Researcher: The target is a DUF86 domain-containing protein from Eubacteriales, from a family named as a domain of unknown function; the sequence may be one domain of a larger protein. Target sequence: MSKLEQSLRKLRELSGVSLDDYIKSEAIQDRIERNLQIAAQACIDIGSYVIADREYRTPSGYGDIFKILHEEGLLPSELAGAMKQAAGFRNILVHDYLDVDPEIVYESLSKVDDFRRFAEFVITWL

The binder is a nanobody, numbered sequentially along the chain. Starting sequence: DVQLQASGGGSVQAGGSLRLSCVASQNIERFPLMGWYRQVPGSQRERVALIFKDQTNYAGSVEGRFTISRDNAKNSIYLQMNNLKPEDSAVYYCRANSWGGYWGQGTQVTVSS

Folding the sequences together gives this model.
């Protein structure tokens, strides 16, 4: 939880960056990428913990974590879908870093609210 | 997934104008960041113009001559290209910048001196 909250605060601070400033700054690009990776990983870790603690079915991959949370009534369908996409993007950041397109990273700032919504649901579970 | 169809390319003399269109198969409000890219054979694709909500960004070589625009009602983005130069000759691609990135087919622009 604290890693997720910390990364979300940093992403909100960075969400005010203009498109022009983002394109011109490798440092800003790197900070957004890092905090997106941290936020997505924190969500995966929380979901995995809840699944194991509550003895739900074993997920077949990171995206399946959020499908299980939906099946068990913990997440609405649209948020589970958004979190599955974010988990897939985290895999790209970790495994294909050299091929990461900075424009896709910038667009992901418009989706930070999905991470915030997930965190709000998690509070209701714990 | 979204499919993107680019059109409006062609041949024009230097100083001329063209307008490129890119139509999406889905509501483009779901893709707040879209753009145009171009590629000359043997080179990597280069960014030409981006549109994010009400913000735009242009490559230095086209600033002041090209204008990107967005029409959500028509599920389209456009590239108005004015004062075209031979160095603008390339295949132009549109892109919806979502989690996986979606590319349109290219449309050829040829500018003769």
């Amino acid at each position: 939880m604290s890693k997720l909250e910390q990364s979300l605060r940093k992403l909100r601070e960075l969400s005010g960056v203009s498109l022009d400033d983002y394109i011109k700054s490798e440092a800003i690009q790197d900070r957004i990428e890092r905090n997106l990776q941290i936020a997505a990983q924190a969500c995966i870790d929380i979901g995995s913990y809840v699944i194991a603690d509550r003895e739900y079915r074993t997920p077949s991959g990171y995206g399946d974590i959020f499908k299980i949370l939906h099946e068990e009534g913990l997440l609405p369908s649209e948020l589970a879908g958004a979190m599955k996409q974010a988990a897939g993007f985290r895999n790209i950041l970790v495994h294909d870093y050299l091929d990461v397109d900075p424009e896709i990273v910038y667009e992901s700032l418009s989706k930070v609210d999905d991470f915030r919504r997930f965190a709000e649901f998690v509070i209701t579970w714990l | 997934d979204v499919q993107l169809q680019a059109s409006g390319g062609g041949s024009v003399q230097a100083g001329g104008s063209l307008r490129l269109s890119c139509v999406a198969s889905q509501n483009i409000e779901r893709f707040p960041l879209m753009g145009w890219y171009r590629q000359v054979p043997g080179s990597q694709r280069e960014r030409v113009a981006l549109i994010f909500k009400d913000q735009t960004n242009y490559a230095g070589s086209v600033e002041g001559r090209f204008t990107i625009s967005r029409d959500n009602a028509k599920n389209s983005i456009y590239l108005q290209m004015n004062n075209l130069k031979p160095e603008d000759s390339a295949v132009y691609y549109c892109r919806a910048n979502s989690w996986g990135g979606y590319w349109g087919q290219g449309t050829q622009v040829t500018v003769s001196s």

What does the site look like?

Modeller: It is mostly helical. One stretch offers L19, D20 and I23, with L36 farther along; another offers A82, Q85, A86 and F89; a third runs from E103 through K111 to F115. S18 and D101 sit in loops. So the surface mixes greasy patches with acidic residues and one lysine, K111. Every structure and every outcome we discuss comes from a prediction model, not from a laboratory measurement.

Researcher: And how does the starting nanobody sit on it?

Modeller: CDR1 places P32 and L33 against E103 and E107. CDR2 covers L19 and I23 with L50, Y106 with F52, and the L19–D20 end with Q55 and N57. In CDR3, R95 pairs with D101, N97 meets E103, S98 hydrogen-bonds to K111, and W99 lies among Q85, A86, F89, S108 and K111. From the framework, Y37 and R47 both reach E103. This is the first incumbent.

Researcher: Start with CDR3: R to M at position 95. What does the arginine do there?

Modeller: The binder's R95 forms a salt bridge with the target's D101 and also touches I104. The mutant is disfavored by the calculation, so the incumbent stays. M95 gets no reliable placement. Probably the loss of positive charge matters, since methionine cannot pair with D101.

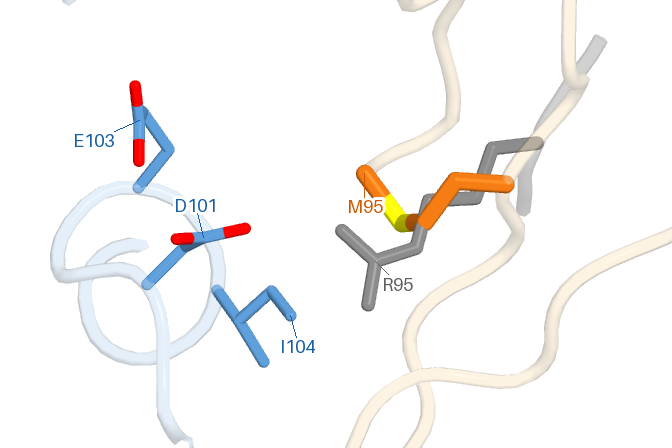
R to M at position 95, near target residues D101, E103 and I104, with the old side chain in gray, the new one in orange and the target in blue. Dashes in these pictures mark polar contacts in a single prediction; the text goes by what most predictions agree on, which may be fewer bonds.

Researcher: Next, a double mutant: L to I at position 33 in CDR1, and L to K at position 50 in CDR2.

Modeller: L33 rests on E103 and E107, while L50 covers L19, I23 and E103. Together, the edits are predicted to bind more weakly, and the incumbent is kept. Neither new side chain is placed with confidence. A charged lysine may suit the greasy L19 and I23 poorly, but the pair doesn't show which edit does the harm.

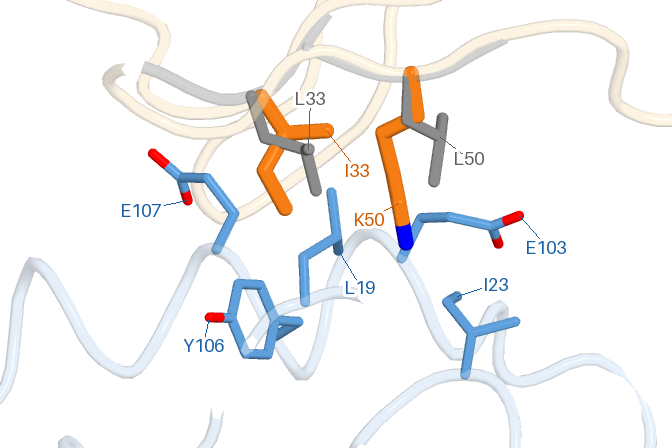
L to I at position 33 and L to K at position 50, laid onto the earlier design's pose, near L19, I23, E103, Y106 and E107.

Researcher: Back in CDR3, consider N to Q at position 97. That keeps the amide and lengthens the side chain.

Modeller: N97 contacts E103 in the incumbent. The calculation disfavors the glutamine mutant, and N97 remains. Q97 has no dependable pose, so the contacts don't explain why; the extra length is one possible cause.

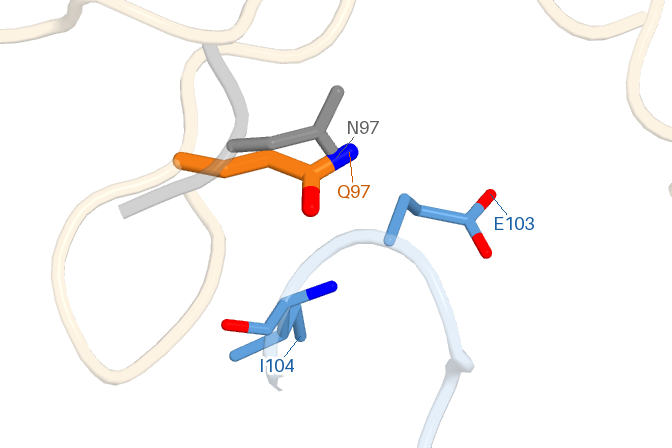
N to Q at position 97, near target residues E103 and I104.

Researcher: What about R to F at position 95, an aromatic ring in place of the arginine that pairs with D101 and touches I104?

Modeller: That mutant, too, is predicted to bind more weakly, and R95 stays. The model gives F95 no trustworthy position. Phenylalanine is large but uncharged, so the likely cost is again the charge pairing with D101.

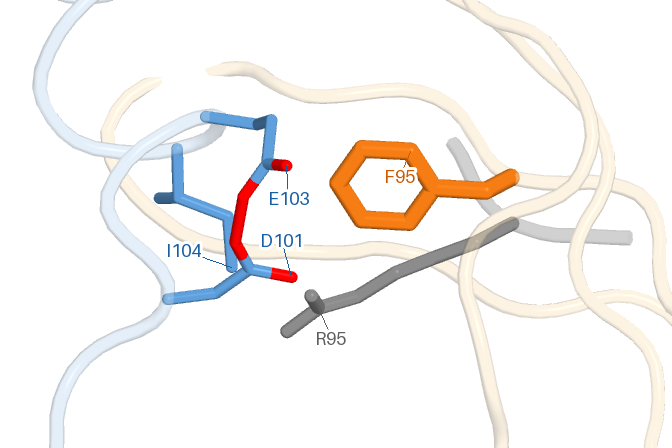
R to F at position 95, near target residues D101, E103 and I104.

Researcher: Now both CDR1 and CDR2 get rings: L to F at position 33 and L to Y at position 50.

Modeller: The leucines being replaced cover E103 and E107 from position 33, and L19, I23 and E103 from position 50. Disfavored by the calculation, this pair leaves the incumbent unchanged. Neither ring is confidently positioned. Both are bulkier than leucine and may not fit, though the two effects can't be separated.

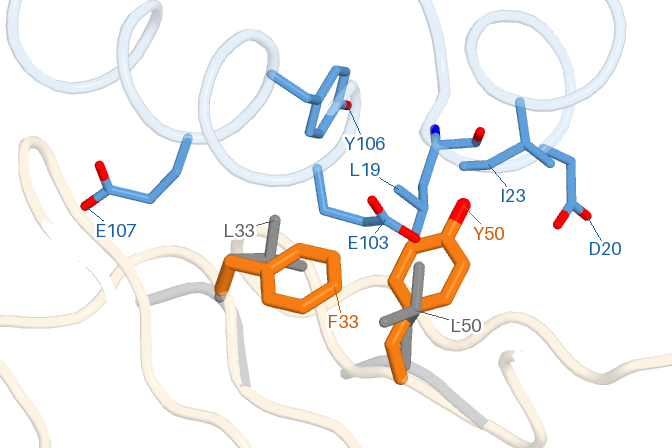
L to F at position 33 and L to Y at position 50, laid onto the earlier design's pose, near L19, D20, I23, E103, Y106 and E107.

Researcher: Farther along CDR3 there is a glycine. Take G to R at position 100.

Modeller: G100 makes only marginal contact with I104. The arginine mutant is favored by the calculation and becomes the incumbent. Yet R100 also just grazes I104, and N97 loses its contact with E103. The listed contacts don't account for the gain.

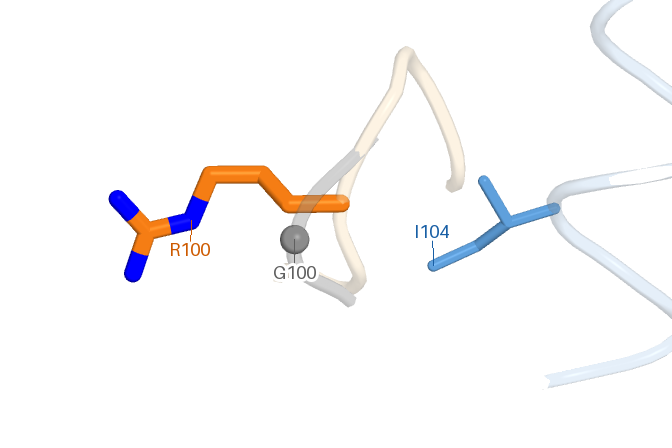
G to R at position 100, near target residue I104.

Researcher: With R100 in place, consider W to G at position 99, which removes the whole side chain.

Modeller: In this incumbent, W99 in CDR3 touches L36, Q85, A86, F89, S108 and K111. The mutant is predicted to bind far more weakly, so the tryptophan stays. G99 has no confident placement. The simplest inference is size: glycine has no side chain to cover that broad patch.

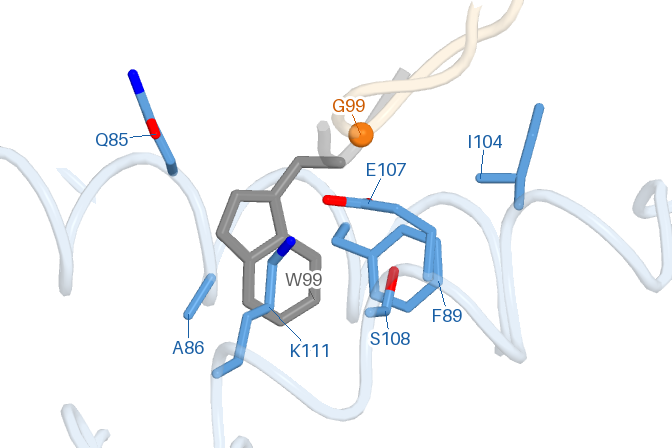
W to G at position 99, near target residues Q85, A86, F89, I104, E107, S108 and K111.

Researcher: And R to Y at position 100, where the arginine only grazes I104?

Modeller: The calculation disfavors it, and R100 is retained. Y100 lightly touches G88, I92 and I104, which is more of the target than the arginine reaches. The contacts therefore don't explain the result.

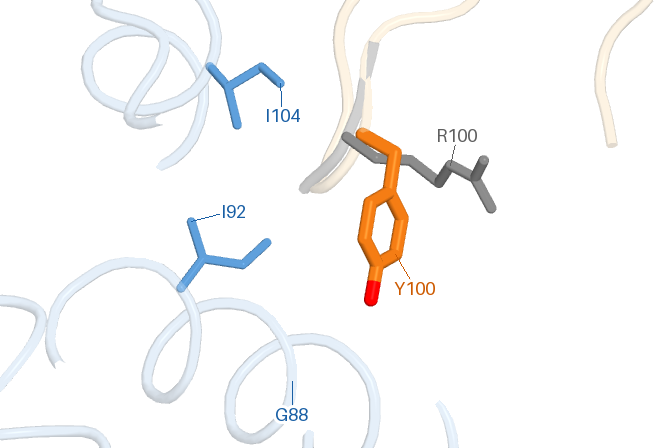
R to Y at position 100, near target residues G88, I92 and I104.

Researcher: Here is another pair: L to Y at position 33 in CDR1, with G to V at position 101 in CDR3.

Modeller: L33 sits against E103 and E107; G101 has only a slight contact with I104. This mutant is predicted to bind far more weakly, and the incumbent holds. Neither replacement is placed reliably. Both are larger than what they replace, so crowding is plausible, but the blame can't be assigned to one of them.

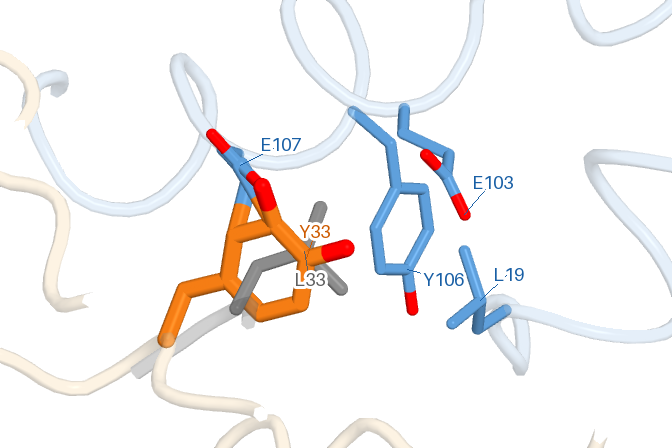
L to Y at position 33, near target residues L19, E103, Y106 and E107.

Researcher: Then L to F at position 33 together with S to V at position 98, in CDR3.

Modeller: L33 again covers E103 and E107, and S98 hydrogen-bonds to K111. The pair is strongly disfavored by the calculation, leaving the incumbent as it was. F33 and V98 both lack a confident pose. Valine's side chain cannot hydrogen-bond to K111, which may contribute, but F33 changes at the same time.

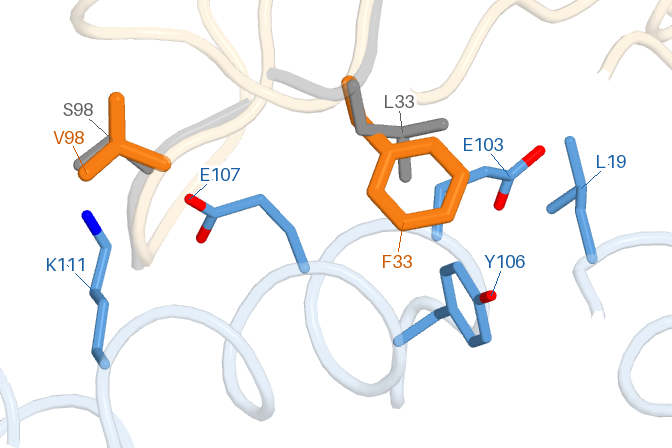
L to F at position 33 and S to V at position 98, laid onto the earlier design's pose, near L19, E103, Y106, E107 and K111.

Researcher: Suppose the tryptophan becomes a smaller aromatic: W to F at position 99, with R to T at position 100.

Modeller: W99 spans L36, Q85, A86, F89, S108 and K111, while R100 merely brushes I104. The double mutant is predicted to bind far more weakly; W99 and R100 both stay. Neither new residue is positioned with confidence. Phenylalanine may be too small to fill the tryptophan's place, although the threonine could share the blame.

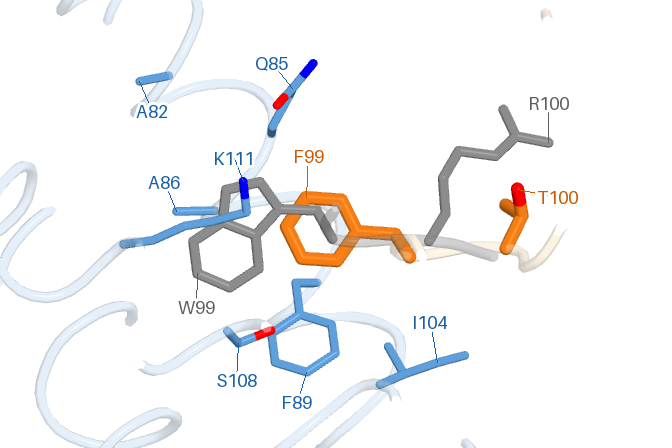
W to F at position 99 and R to T at position 100, near target residues A82, Q85, A86, F89, I104, S108 and K111.

Researcher: Next, P to G at position 32 in CDR1, paired with N to I at position 97 in CDR3.

Modeller: P32 lies against E107. N97 now touches I104 and E107. This mutant is strongly favored by the calculation, and it becomes the incumbent with G32 and I97. The backbone at G32 hydrogen-bonds to E107, and I97 meets E103, I104 and E107. Nearby, Y37 packs against E103, F52 gains S110 and N57 gains I23, while R47 gives up its salt bridge with E103. Isoleucine's greasy side chain plausibly suits I104, but the two edits' shares remain unknown.

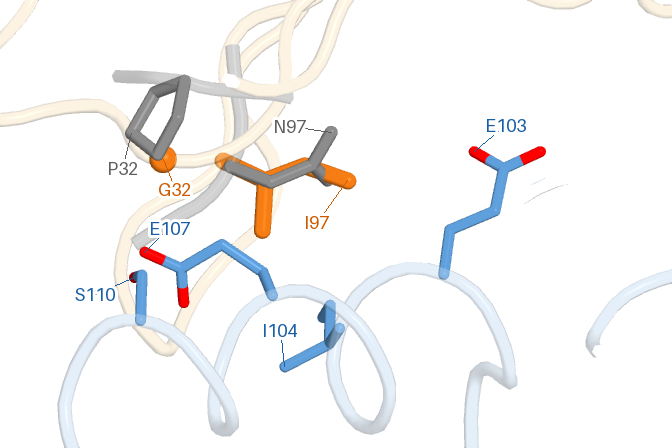
P to G at position 32 and N to I at position 97, near target residues E103, I104, E107 and S110.

Researcher: Does the shape of that greasy side chain matter? Try I to L at position 97.

Modeller: I97 touches E103, I104 and E107. The calculation rates the leucine mutant about level with the incumbent, which keeps I97. L97 meets the same three residues. That fits two nonpolar side chains of similar size.

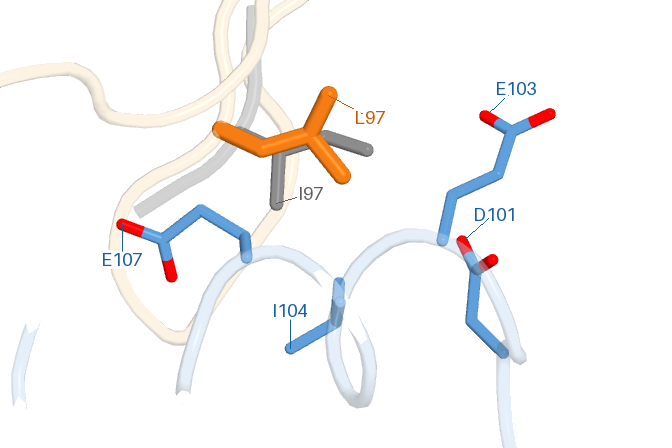
I to L at position 97, near target residues D101, E103, I104 and E107.

Researcher: In CDR1, R to N at position 30 removes a positive charge.

Modeller: R30 has only slight contacts with E107 and K111. Predicted binding is essentially unchanged, and the incumbent keeps R30. N30 still grazes K111 but no longer reaches E107. With so little contact at the outset, there was probably little to lose.

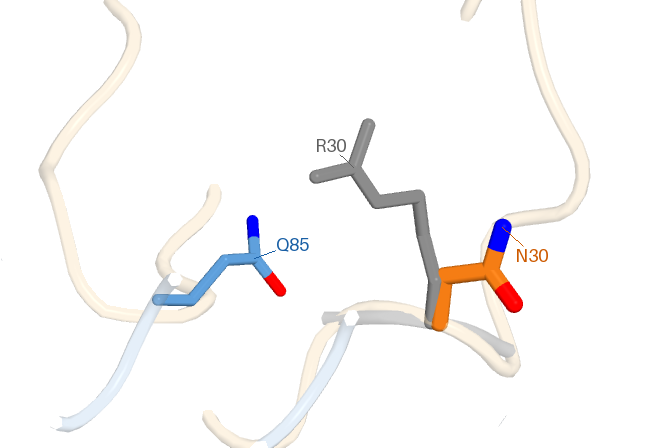
R to N at position 30, near target residue Q85.

Researcher: Now two leucines: G to L at position 32 and W to L at position 99.

Modeller: G32 gives E107 a backbone hydrogen bond. W99 covers L36, Q85, A86, F89, S108, K111 and F115, and its backbone also hydrogen-bonds to E107. The mutant is predicted to bind far more weakly, so both residues stay. Neither leucine gets a dependable pose. Leucine is greasy but smaller than tryptophan and has no ring, a likely handicap, though the change at position 32 may also count.

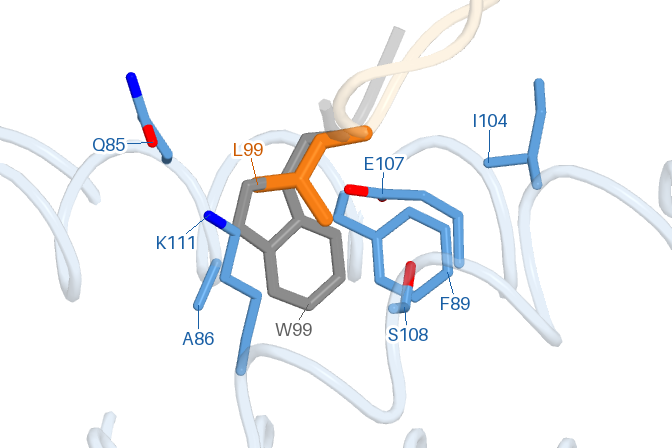
W to L at position 99, near target residues Q85, A86, F89, I104, E107, S108 and K111.

Researcher: Consider Q to N at position 55 in CDR2, with G to S at position 101 in CDR3.

Modeller: Q55's side chain hydrogen-bonds to the backbone of L19, and G101 barely meets I104. The pair is favored by the calculation and becomes the incumbent. N55 trades that hydrogen bond for packing against S18 and L19; S101 lightly touches D101 and I104. Elsewhere, L33 gains L19, and F52 gains E107 and L109. The shorter asparagine may allow a closer fit, but the edits were not separated.

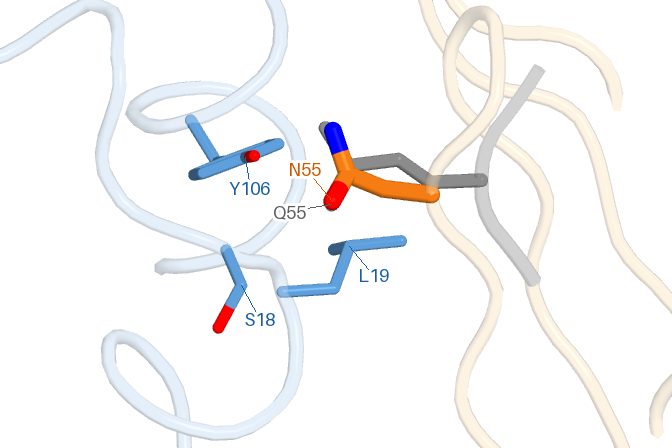
Q to N at position 55, near target residues S18, L19 and Y106.

Researcher: So which design stands at the end, and how does it differ from the start?

Modeller: This incumbent is the overall best. It carries G32, N55, I97, R100 and S101, is predicted to bind far more tightly than the start, and has a confidently modelled interface. Final sequence: DVQLQASGGGSVQAGGSLRLSCVASQNIERFGLMGWYRQVPGSQRERVALIFKDNTNYAGSVEGRFTISRDNAKNSIYLQMNNLKPEDSAVYYCRAISWRSYWGQGTQVTVSS

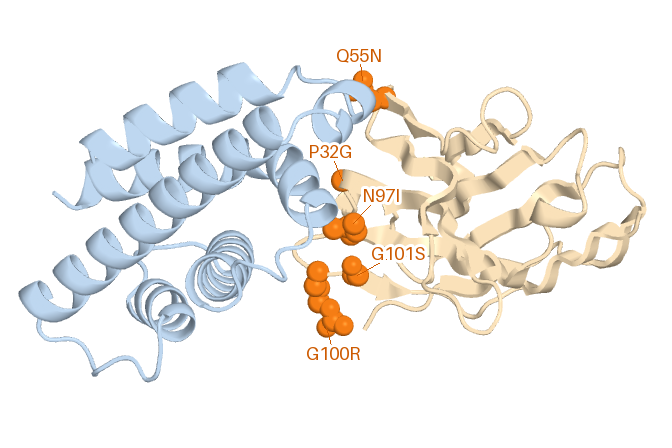
The whole final complex, with the target in pale blue, the binder in pale orange and the side chains that differ from the start as orange spheres.

Researcher: What, then, does this target want from a binder?

Modeller: The predictions favor a large aromatic at position 99, set among L36, Q85, A86, F89, S108, K111 and F115. Glycine alone is strongly disfavored there; phenylalanine and leucine fare as badly, but only alongside other edits. They also favor a positive charge at position 95, facing D101 and E103, because neither methionine nor phenylalanine replaces it well.

At position 97, a medium-sized greasy residue looks suitable beside I104, E103 and E107: isoleucine and leucine rate alike, whereas glutamine was disfavored in the starting design. Isoleucine arrived with G32, so that gain belongs to the pair.

Researcher: And the rest of the surface?

Modeller: Keeping leucine at positions 33 and 50, over L19 and E103, is the cautious choice. Every replacement tried was disfavored, though always in combination. The same caution covers S98, which hydrogen-bonds to K111. Glycine at 32 and asparagine at 55 belong to favored pairs, so their own worth is unproven. At position 100, arginine is preferred over glycine and tyrosine for reasons the contacts don't reveal. Position 30 tolerates asparagine.

The main things to avoid are shrinking the tryptophan, removing the charge at 95, and assuming that more contacts mean tighter predicted binding.